Designing a nanobody against a RelE/ParE family toxin

The surface we are covering is a mostly helical face of a type II toxin-antitoxin system RelE/ParE family toxin from Sphingobacteriaceae. It combines aromatic and aliphatic side chains with acidic and basic ones, and takes in a little of a neighbouring strand. Our binder is a 120-residue nanobody, numbered sequentially along its chain.

The target sequence: MNHILRYSPDAETDLDEIDEYYTDISSSVVKNFFKEFFETIAFIEQDPKLFQVRYRGIRIAPMYRYPYGIHYIHNQNSITILRVLHTKRYFK

The starting design: QVQLQESGGGLVQPGGSLRLSCAASGLTHDKYMMSWYRQAPGKERELVATTILAINWTQYADSVKGRFTISRDNAKNTVSLQMNSLKPEDTAVYYCNLDDLLDSDDPDYWGQGTQVTVSS

The predicted pose of the binder on its target:
């Protein structure tokens, strides 16, 4: 079943902040971040219930190489990406 | 397969504007990073602006911030670069680049380039 995937404005802002943090390192680091980000999104799309609900319906899919988690909700046919947060900021 | 076609280059006076376009065909999804690079004679190719088709995200080189704007037309799989307040230093061949973010082993794709010349 195909899910409708949405990105919140807060998640888009989070990605801009991550880009700013990594830009001084190299463009390849930013590209590799986005490769893993979309790989993680694909895992969420394939099995939206794979990651446990933490609270208020929110689930966190951790990234492997980067210290970030993808915070999302799943309602029937939709997945909403709420935040992309550093592991130290998960509950702020 | 994936093909890229650039257009919109030309000769313009300092302070003028141009709009470059890159049309992509053969795309199978929207998780592509599409970028503009430029290369002036005797210099290395450098990133100018980049976006991702699937997400409202952009990046610009410091030298073009506030003057250039990258935009997407997802209905046409086209990325454009609006270049305002052009300077002689912007003279270069501009290349469109596309990278598949879902296939780490797939090589990226390049257009043939379009010449931008800024001179009085």
């Amino acid at each position: 079943m195909n899910h409708i995937l949405r990105y919140s404005p807060d998640a888009e802002t989070d990605l801009d902040e991550i880009d700013e943090y990594y830009t001084d390192i190299s463009s390849s680091v930013v590209k590799n971040f986005f490769k893993e980000f979309f790989e993680t999104i694909a895992f969420i799309e394939q099995d939206p219930k794979l990651f446990q609900v933490r609270y208020r319906g929110i689930r966190i899919a951790p990234m492997y190489r980067y210290p970030y988690g993808i915070h999302y909700i799943h309602n029937q046919n939709s997945i909403t990406i709420l935040r992309v947060l550093h592991t130290k900021r998960y509950f702020k | 397969q994936v093909q890229l076609q650039e257009s919109g280059g030309g000769l313009v006076q300092p302070g003028g504007s141009l709009r470059l376009s890159c049309a992509a065909s053969g795309l199978t999804h929207d998780k592509y990073m599409m970028s503009w690079y430029r290369q002036a004679p005797g210099k290395e190719r450098e990133l100018v602006a980049t976006t991702i088709l699937a997400i409202n995200w952009t990046q610009y080189a410091d030298s073009v911030k506030g003057r250039f704007t990258i935009s997407r037309d997802n209905a046409k799989n086209t990325v454009s670069l609006q270049m305002n307040s052009l300077k002689p230093e912007d003279t270069a061949v501009y290349y469109c680049n596309l990278d598949d973010l879902l296939d780490s082993d797939d090589p990226d794709y390049w257009g043939q380039g379009t010449q931008v010349t800024v001179s009085s």

At the outset, the binder's CDR2 lies over the target's Tyr7, Leu15, Asp19, Thr23, Val30, Phe34 and Phe38. CDR1 and CDR3 also reach Phe38, along with the target's Lys31 and Lys35. Every structure here is computed, and every statement about binding is inferred from those models, with nothing measured. Each variant changes one binder residue and is compared with the working design, the best so far.

1. We begin in CDR2 with I55F, which is predicted to bind far worse. The binder's Ile55 nestles among the target's Tyr7, Leu15 and Phe38, whereas with phenylalanine the complex cannot be modelled reliably. Both side chains are hydrophobic, so the trouble is probably the size and shape of the ring.

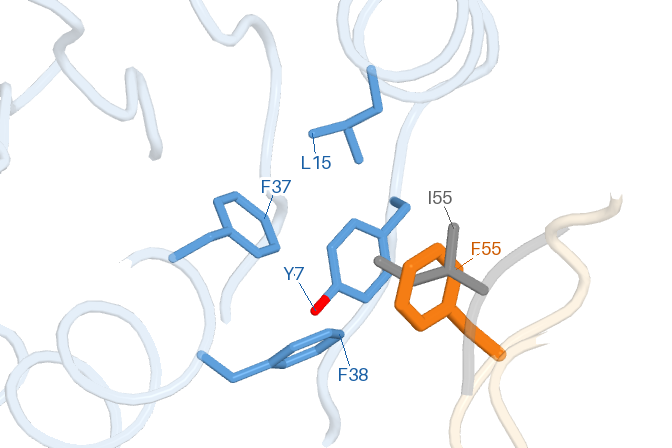
I55F beside the target's Tyr7, Leu15, Phe37 and Phe38, with the old side chain in gray, the new one in orange and target residues in blue. These views use one predicted model apiece and draw its polar contacts as dashes; the text goes by what most predictions agree on, which may be fewer bonds.

2. With I52T, also in CDR2, the modelled interaction gets much weaker. Isoleucine here rests against the target's Phe34 and Phe38, and the variant finds no dependable placement. Threonine keeps the branching but is shorter and carries a hydroxyl, presumably a poor match for aromatic rings.

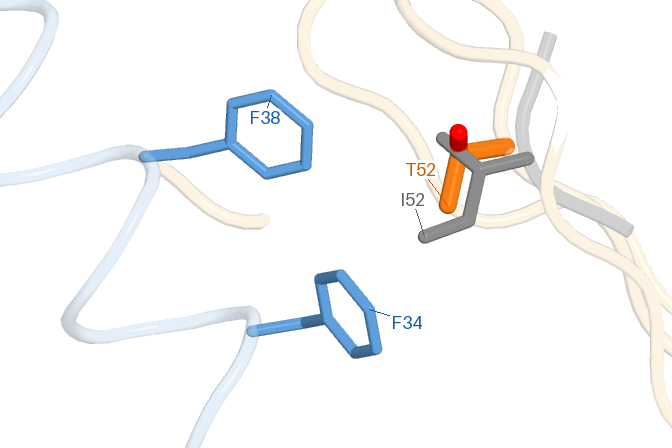
I52T with the target's Phe34 and Phe38.

3. I52M is predicted to bind more weakly too, though the drop is smaller. Again the binding geometry is uncertain. Methionine is nonpolar but flexible and unbranched, which suggests that the target's Phe34 and Phe38 favor isoleucine's shape as well as its greasiness.

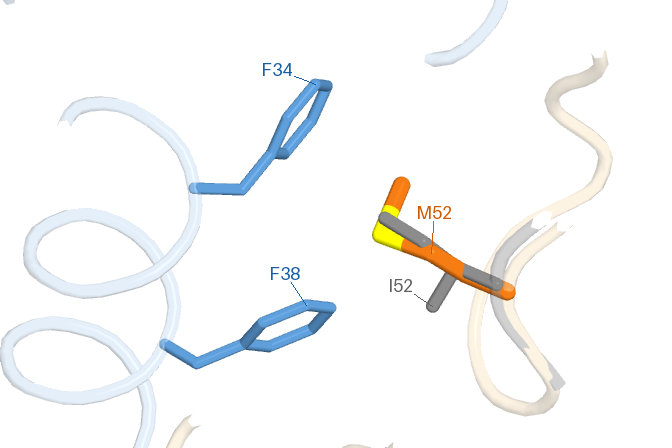
I52M with the target's Phe34 and Phe38.

4. Next comes I55T, predicted to bind far more weakly. The isoleucine's fit against the target's Tyr7, Leu15 and Phe38 gives way to an unresolved arrangement. Since a larger ring and a smaller polar group both fare badly, this spot seems to need a medium-sized aliphatic residue. We still hold the starting design.

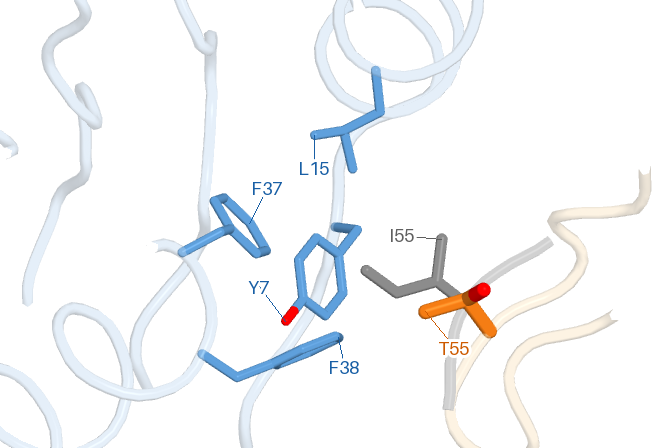
I55T with the target's Tyr7, Leu15, Phe37 and Phe38.

5. In CDR3, L102W leaves predicted binding about the same. Tryptophan keeps leucine's contact with the target's Phe38 and extends to Ala42, while the binder's Gln59 loses its hydrogen bond to the target's Asp19. The added bulk brings no net gain, and leucine stays.

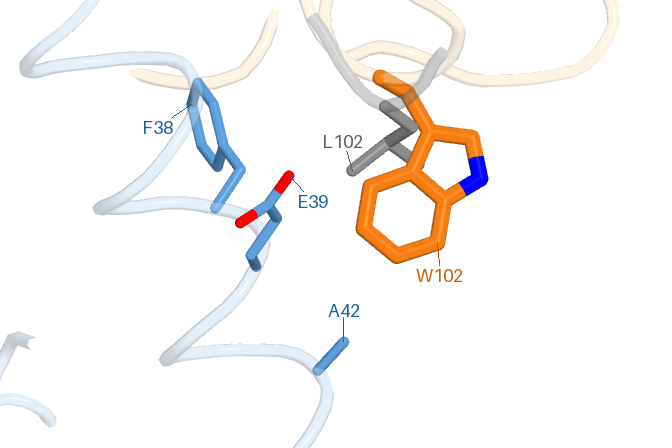
L102W with the target's Phe38, Glu39 and Ala42.

6. K31R, in the binder's CDR1, is predicted to bind better. Like the lysine, arginine lies against the target's Phe38, but it also forms a salt bridge with Glu45. Its longer reach and broad charged tip probably let it serve the ring and the acid together. This becomes the working design.

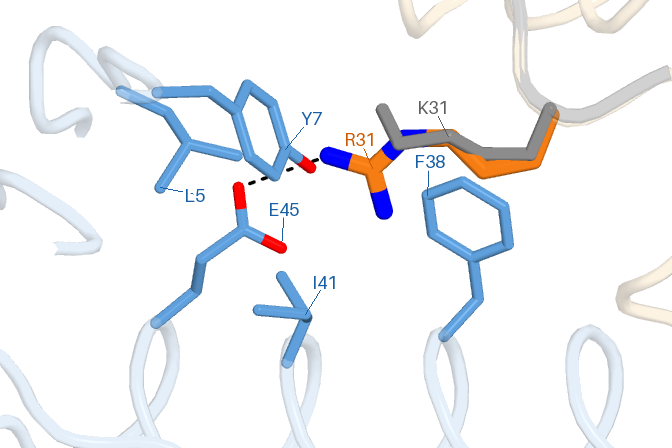
K31R with the target's Tyr7, Phe38, Ile41 and Glu45.

7. With D99N in CDR3, the modelled interaction gets stronger. That may surprise you, because asparagine gives up the aspartate's salt bridge to the target's Lys31, though it still touches that residue. But look along the loop: the binder's Asp106 now pairs with that lysine, and Asp100 and Asp103 gain backbone hydrogen bonds to the target's Lys35, while Leu102 eases off Phe38. Removing a charge may let this acidic loop settle more favorably. We carry it forward alongside K31R.

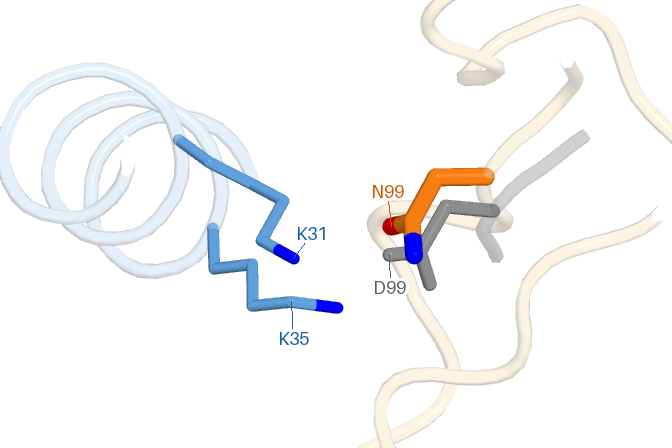
D99N with the target's Lys31 and Lys35.

8. A54G, in CDR2, is predicted to bind worse. Alanine's methyl group sits on the target's Phe38, while glycine only grazes Tyr7. The binder's Asn56 gains a hydrogen bond to the target's Glu12, but its Ile55 loses the target's Phe38 and its Trp57 loses Val30. The methyl seems to help seat the whole loop, so we keep it.

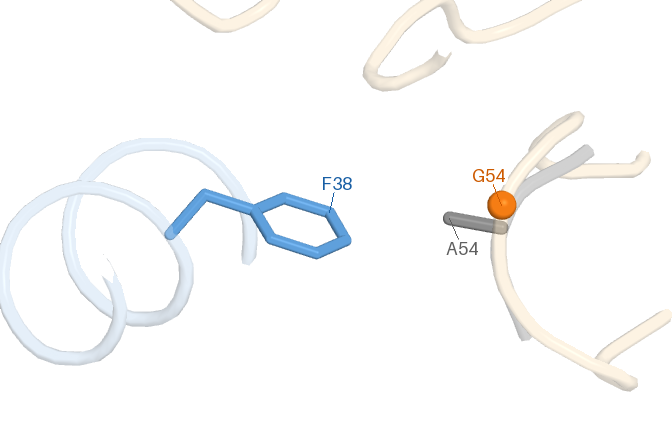
A54G with the target's Phe38.

9. For L102M, predicted binding is essentially unchanged. Leucine by now only brushes the target's Phe38, and methionine makes fuller contact, while the binder's Asn56 slips away from the target's Glu12. Taken with the tryptophan, this suggests a tolerant position, and we leave it as leucine.

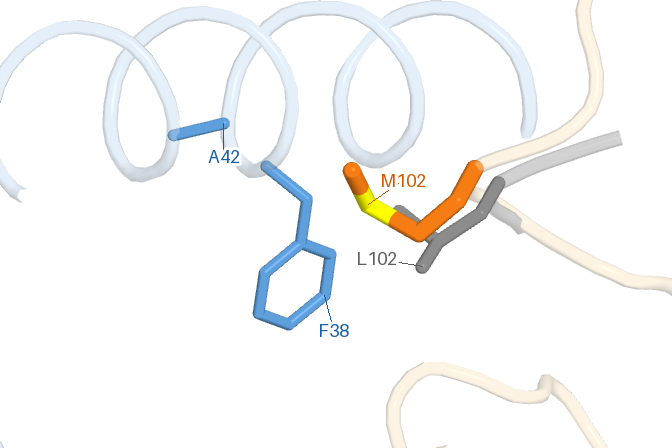
L102M with the target's Phe38 and Ala42.

10. Back in CDR1, R31Y is predicted to bind much worse. Arginine touches the target's Phe38 and pairs with Glu45, but with tyrosine there is no trustworthy model of the complex. The site apparently prefers a flexible, positively charged side chain, as both lysine and arginine offer, to a rigid neutral ring.

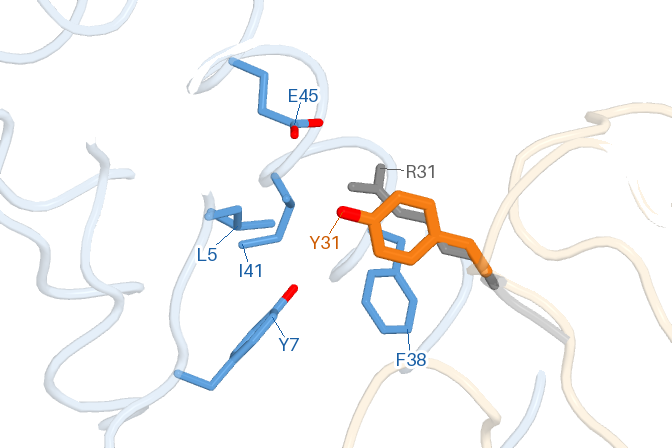
R31Y with the target's Tyr7, Phe38, Ile41 and Glu45.

11. D103S, in CDR3, makes no real difference to the modelled interaction. Serine preserves the backbone hydrogen bond to the target's Lys35, as we might expect of a bond that does not use the binder's side chain. The working design keeps its aspartate.

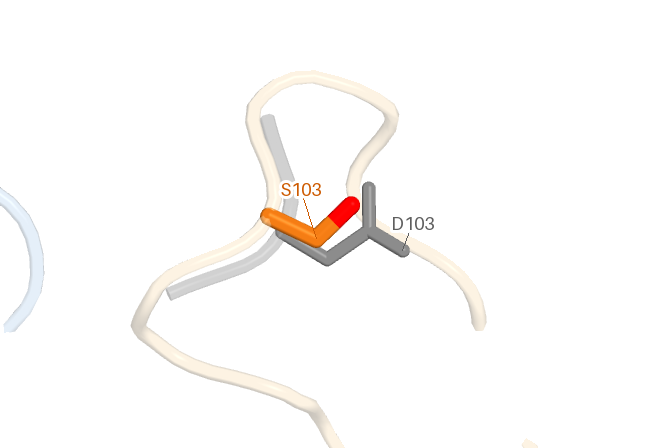
D103S, with no target residue near enough to be drawn.

12. D100P, in the same loop, is predicted to bind more weakly. The aspartate's backbone hydrogen bond to the target's Lys35 dwindles to a glancing touch. The binder's Asp103 loses its bond to that lysine too, and its Asp106 lets go of the target's Lys31 and Lys35. Proline restricts the backbone, and so probably distorts the loop. We set it aside.

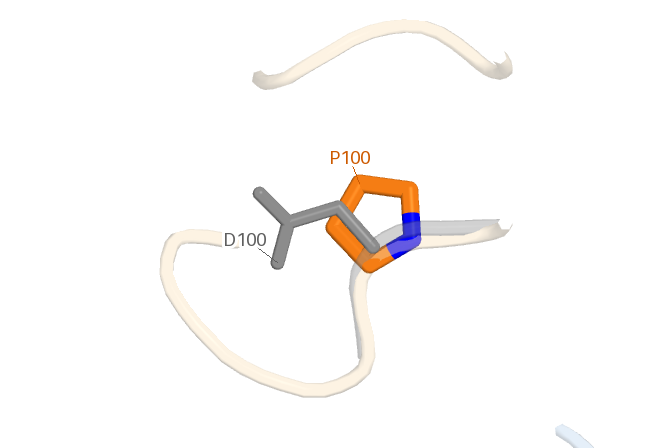
D100P, with no target residue near enough to be drawn.

13. With L101A, the modelled interaction gets far weaker. This CDR3 leucine lies against the target's Phe34, Lys35 and Phe38, and without it the binder has no well-defined position. A methyl group is likely too small to cover that nonpolar surface, so leucine remains.

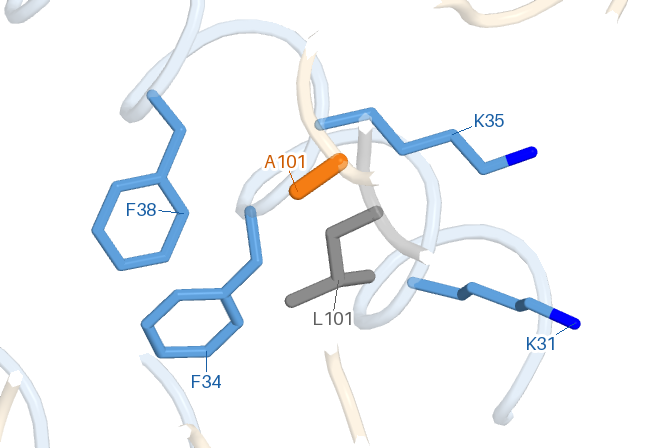
L101A with the target's Lys31, Phe34, Lys35 and Phe38.

14. Q59H, in CDR2, is predicted to bind more tightly. Histidine retains glutamine's contact and hydrogen bond with the target's Asp19, and also leans against Thr23. The ring plausibly adds a flat packing surface while still satisfying the acid. It joins K31R and D99N in the working design.

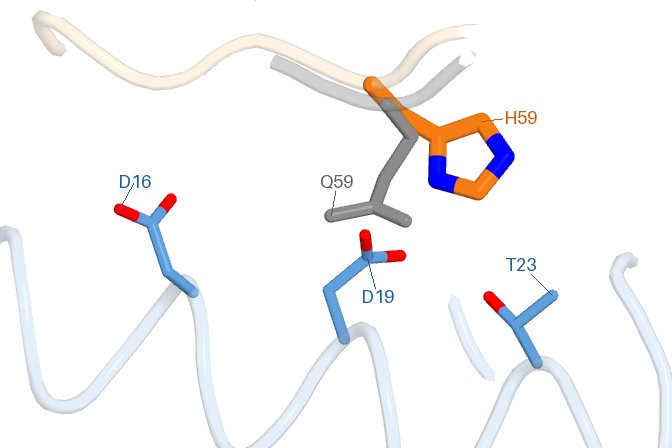
Q59H with the target's Asp16, Asp19 and Thr23.

15. Next door, T58K is predicted to bind about equally well. Threonine only skims the target's Asp16 and Asp19, and lysine just skims Asp16. A positive charge near these acids might seem attractive, but no salt bridge appears, and we do not keep it.

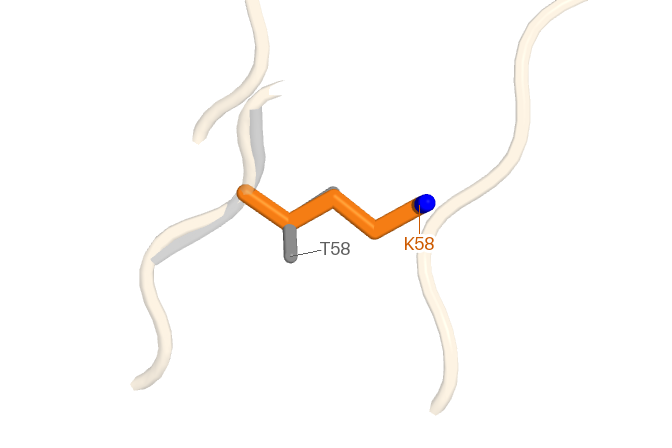
T58K, with no target residue near enough to be drawn.

16. L101W, in CDR3, is predicted to bind far worse. Leucine fits against the target's Lys35 and Phe38, whereas the tryptophan variant cannot be placed with any assurance. With alanine also faring badly, the likely requirement is a side chain close to leucine's size, and leucine stays.

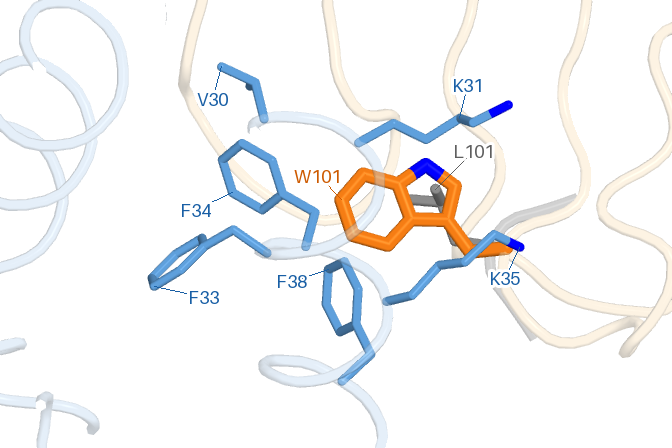
L101W laid onto the earlier design's pose, with the target's Lys31, Phe34, Lys35 and Phe38.

17. T28I, in CDR1, leaves the modelled interaction much as it was. Neither threonine nor isoleucine makes lasting contact with the target, so the added hydrophobic surface presumably has nothing to work with. We retain threonine.

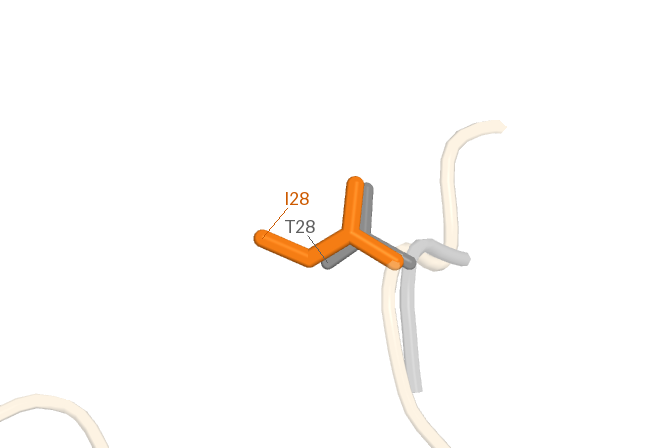
T28I, with no target residue near enough to be drawn.

18. With D106E in CDR3, predicted binding holds about level. Aspartate forms salt bridges with the target's Lys31 and Lys35, while glutamate makes no persistent contact, and the binder's Asp103 loses its backbone bond to Lys35. However, the binder's Asp108 now pairs with the target's Lys31, and its Leu101 picks up the target's Phe34. These exchanges may roughly cancel, and the change is not adopted.

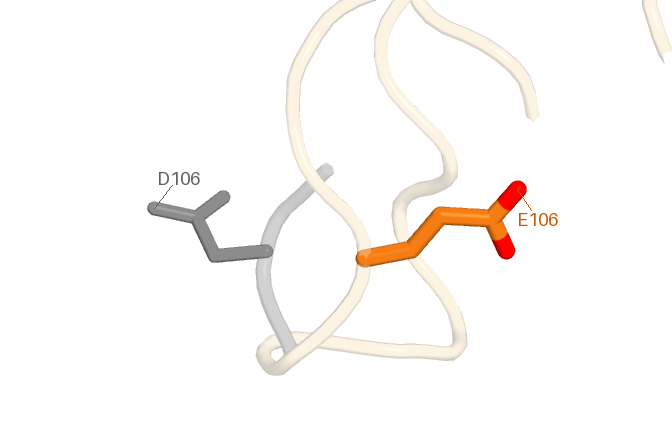
D106E, with the old binder laid onto the new pose and no target residue near enough to be drawn.

The best design overall therefore carries K31R, D99N and Q59H. It is predicted to bind far more tightly than the starting design, and its interface is modelled with confidence.

Its sequence: QVQLQESGGGLVQPGGSLRLSCAASGLTHDRYMMSWYRQAPGKERELVATTILAINWTHYADSVKGRFTISRDNAKNTVSLQMNSLKPEDTAVYYCNLNDLLDSDDPDYWGQGTQVTVSS

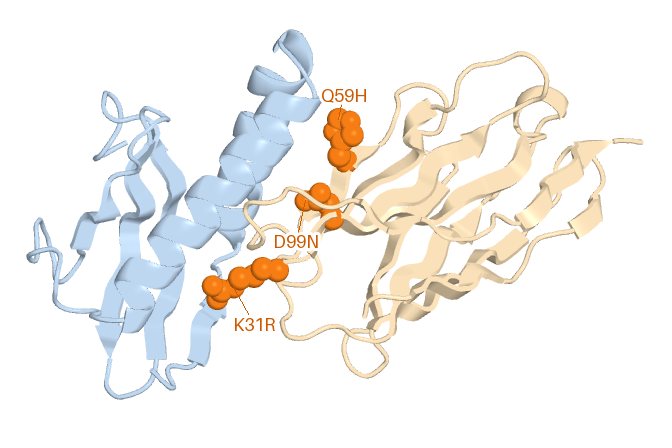
The whole final complex, with the target in pale blue, the binder in pale orange and the side chains that differ from the start as orange spheres.

So what does this target want from a binder? The predictions favor, above all, a close aliphatic fit over its Phe34 and Phe38, extending to Tyr7, Leu15 and Phe37. The binder's Ile52, Ala54, Ile55 and Leu101 supply that fit, and every replacement tried at those positions is predicted to bind worse. The binder's Trp57 also covers the target's Leu15 and Phe34, though it is never varied.

Around that core, the predictions favor arginine at binder position 31, spanning the target's Phe38 and Glu45, and histidine at position 59, meeting the target's Asp19 and Thr23. They prefer asparagine to aspartate at position 99, with CDR3 offering backbone hydrogen bonds to the target's Lys35 and an acidic side chain farther along to its Lys31.

What they discourage is making the core side chains bulkier, smaller or polar, putting tyrosine at binder position 31, or putting proline at 100. The changes tried at binder positions 28, 58, 102, 103 and 106 are tolerated, but bring no predicted gain.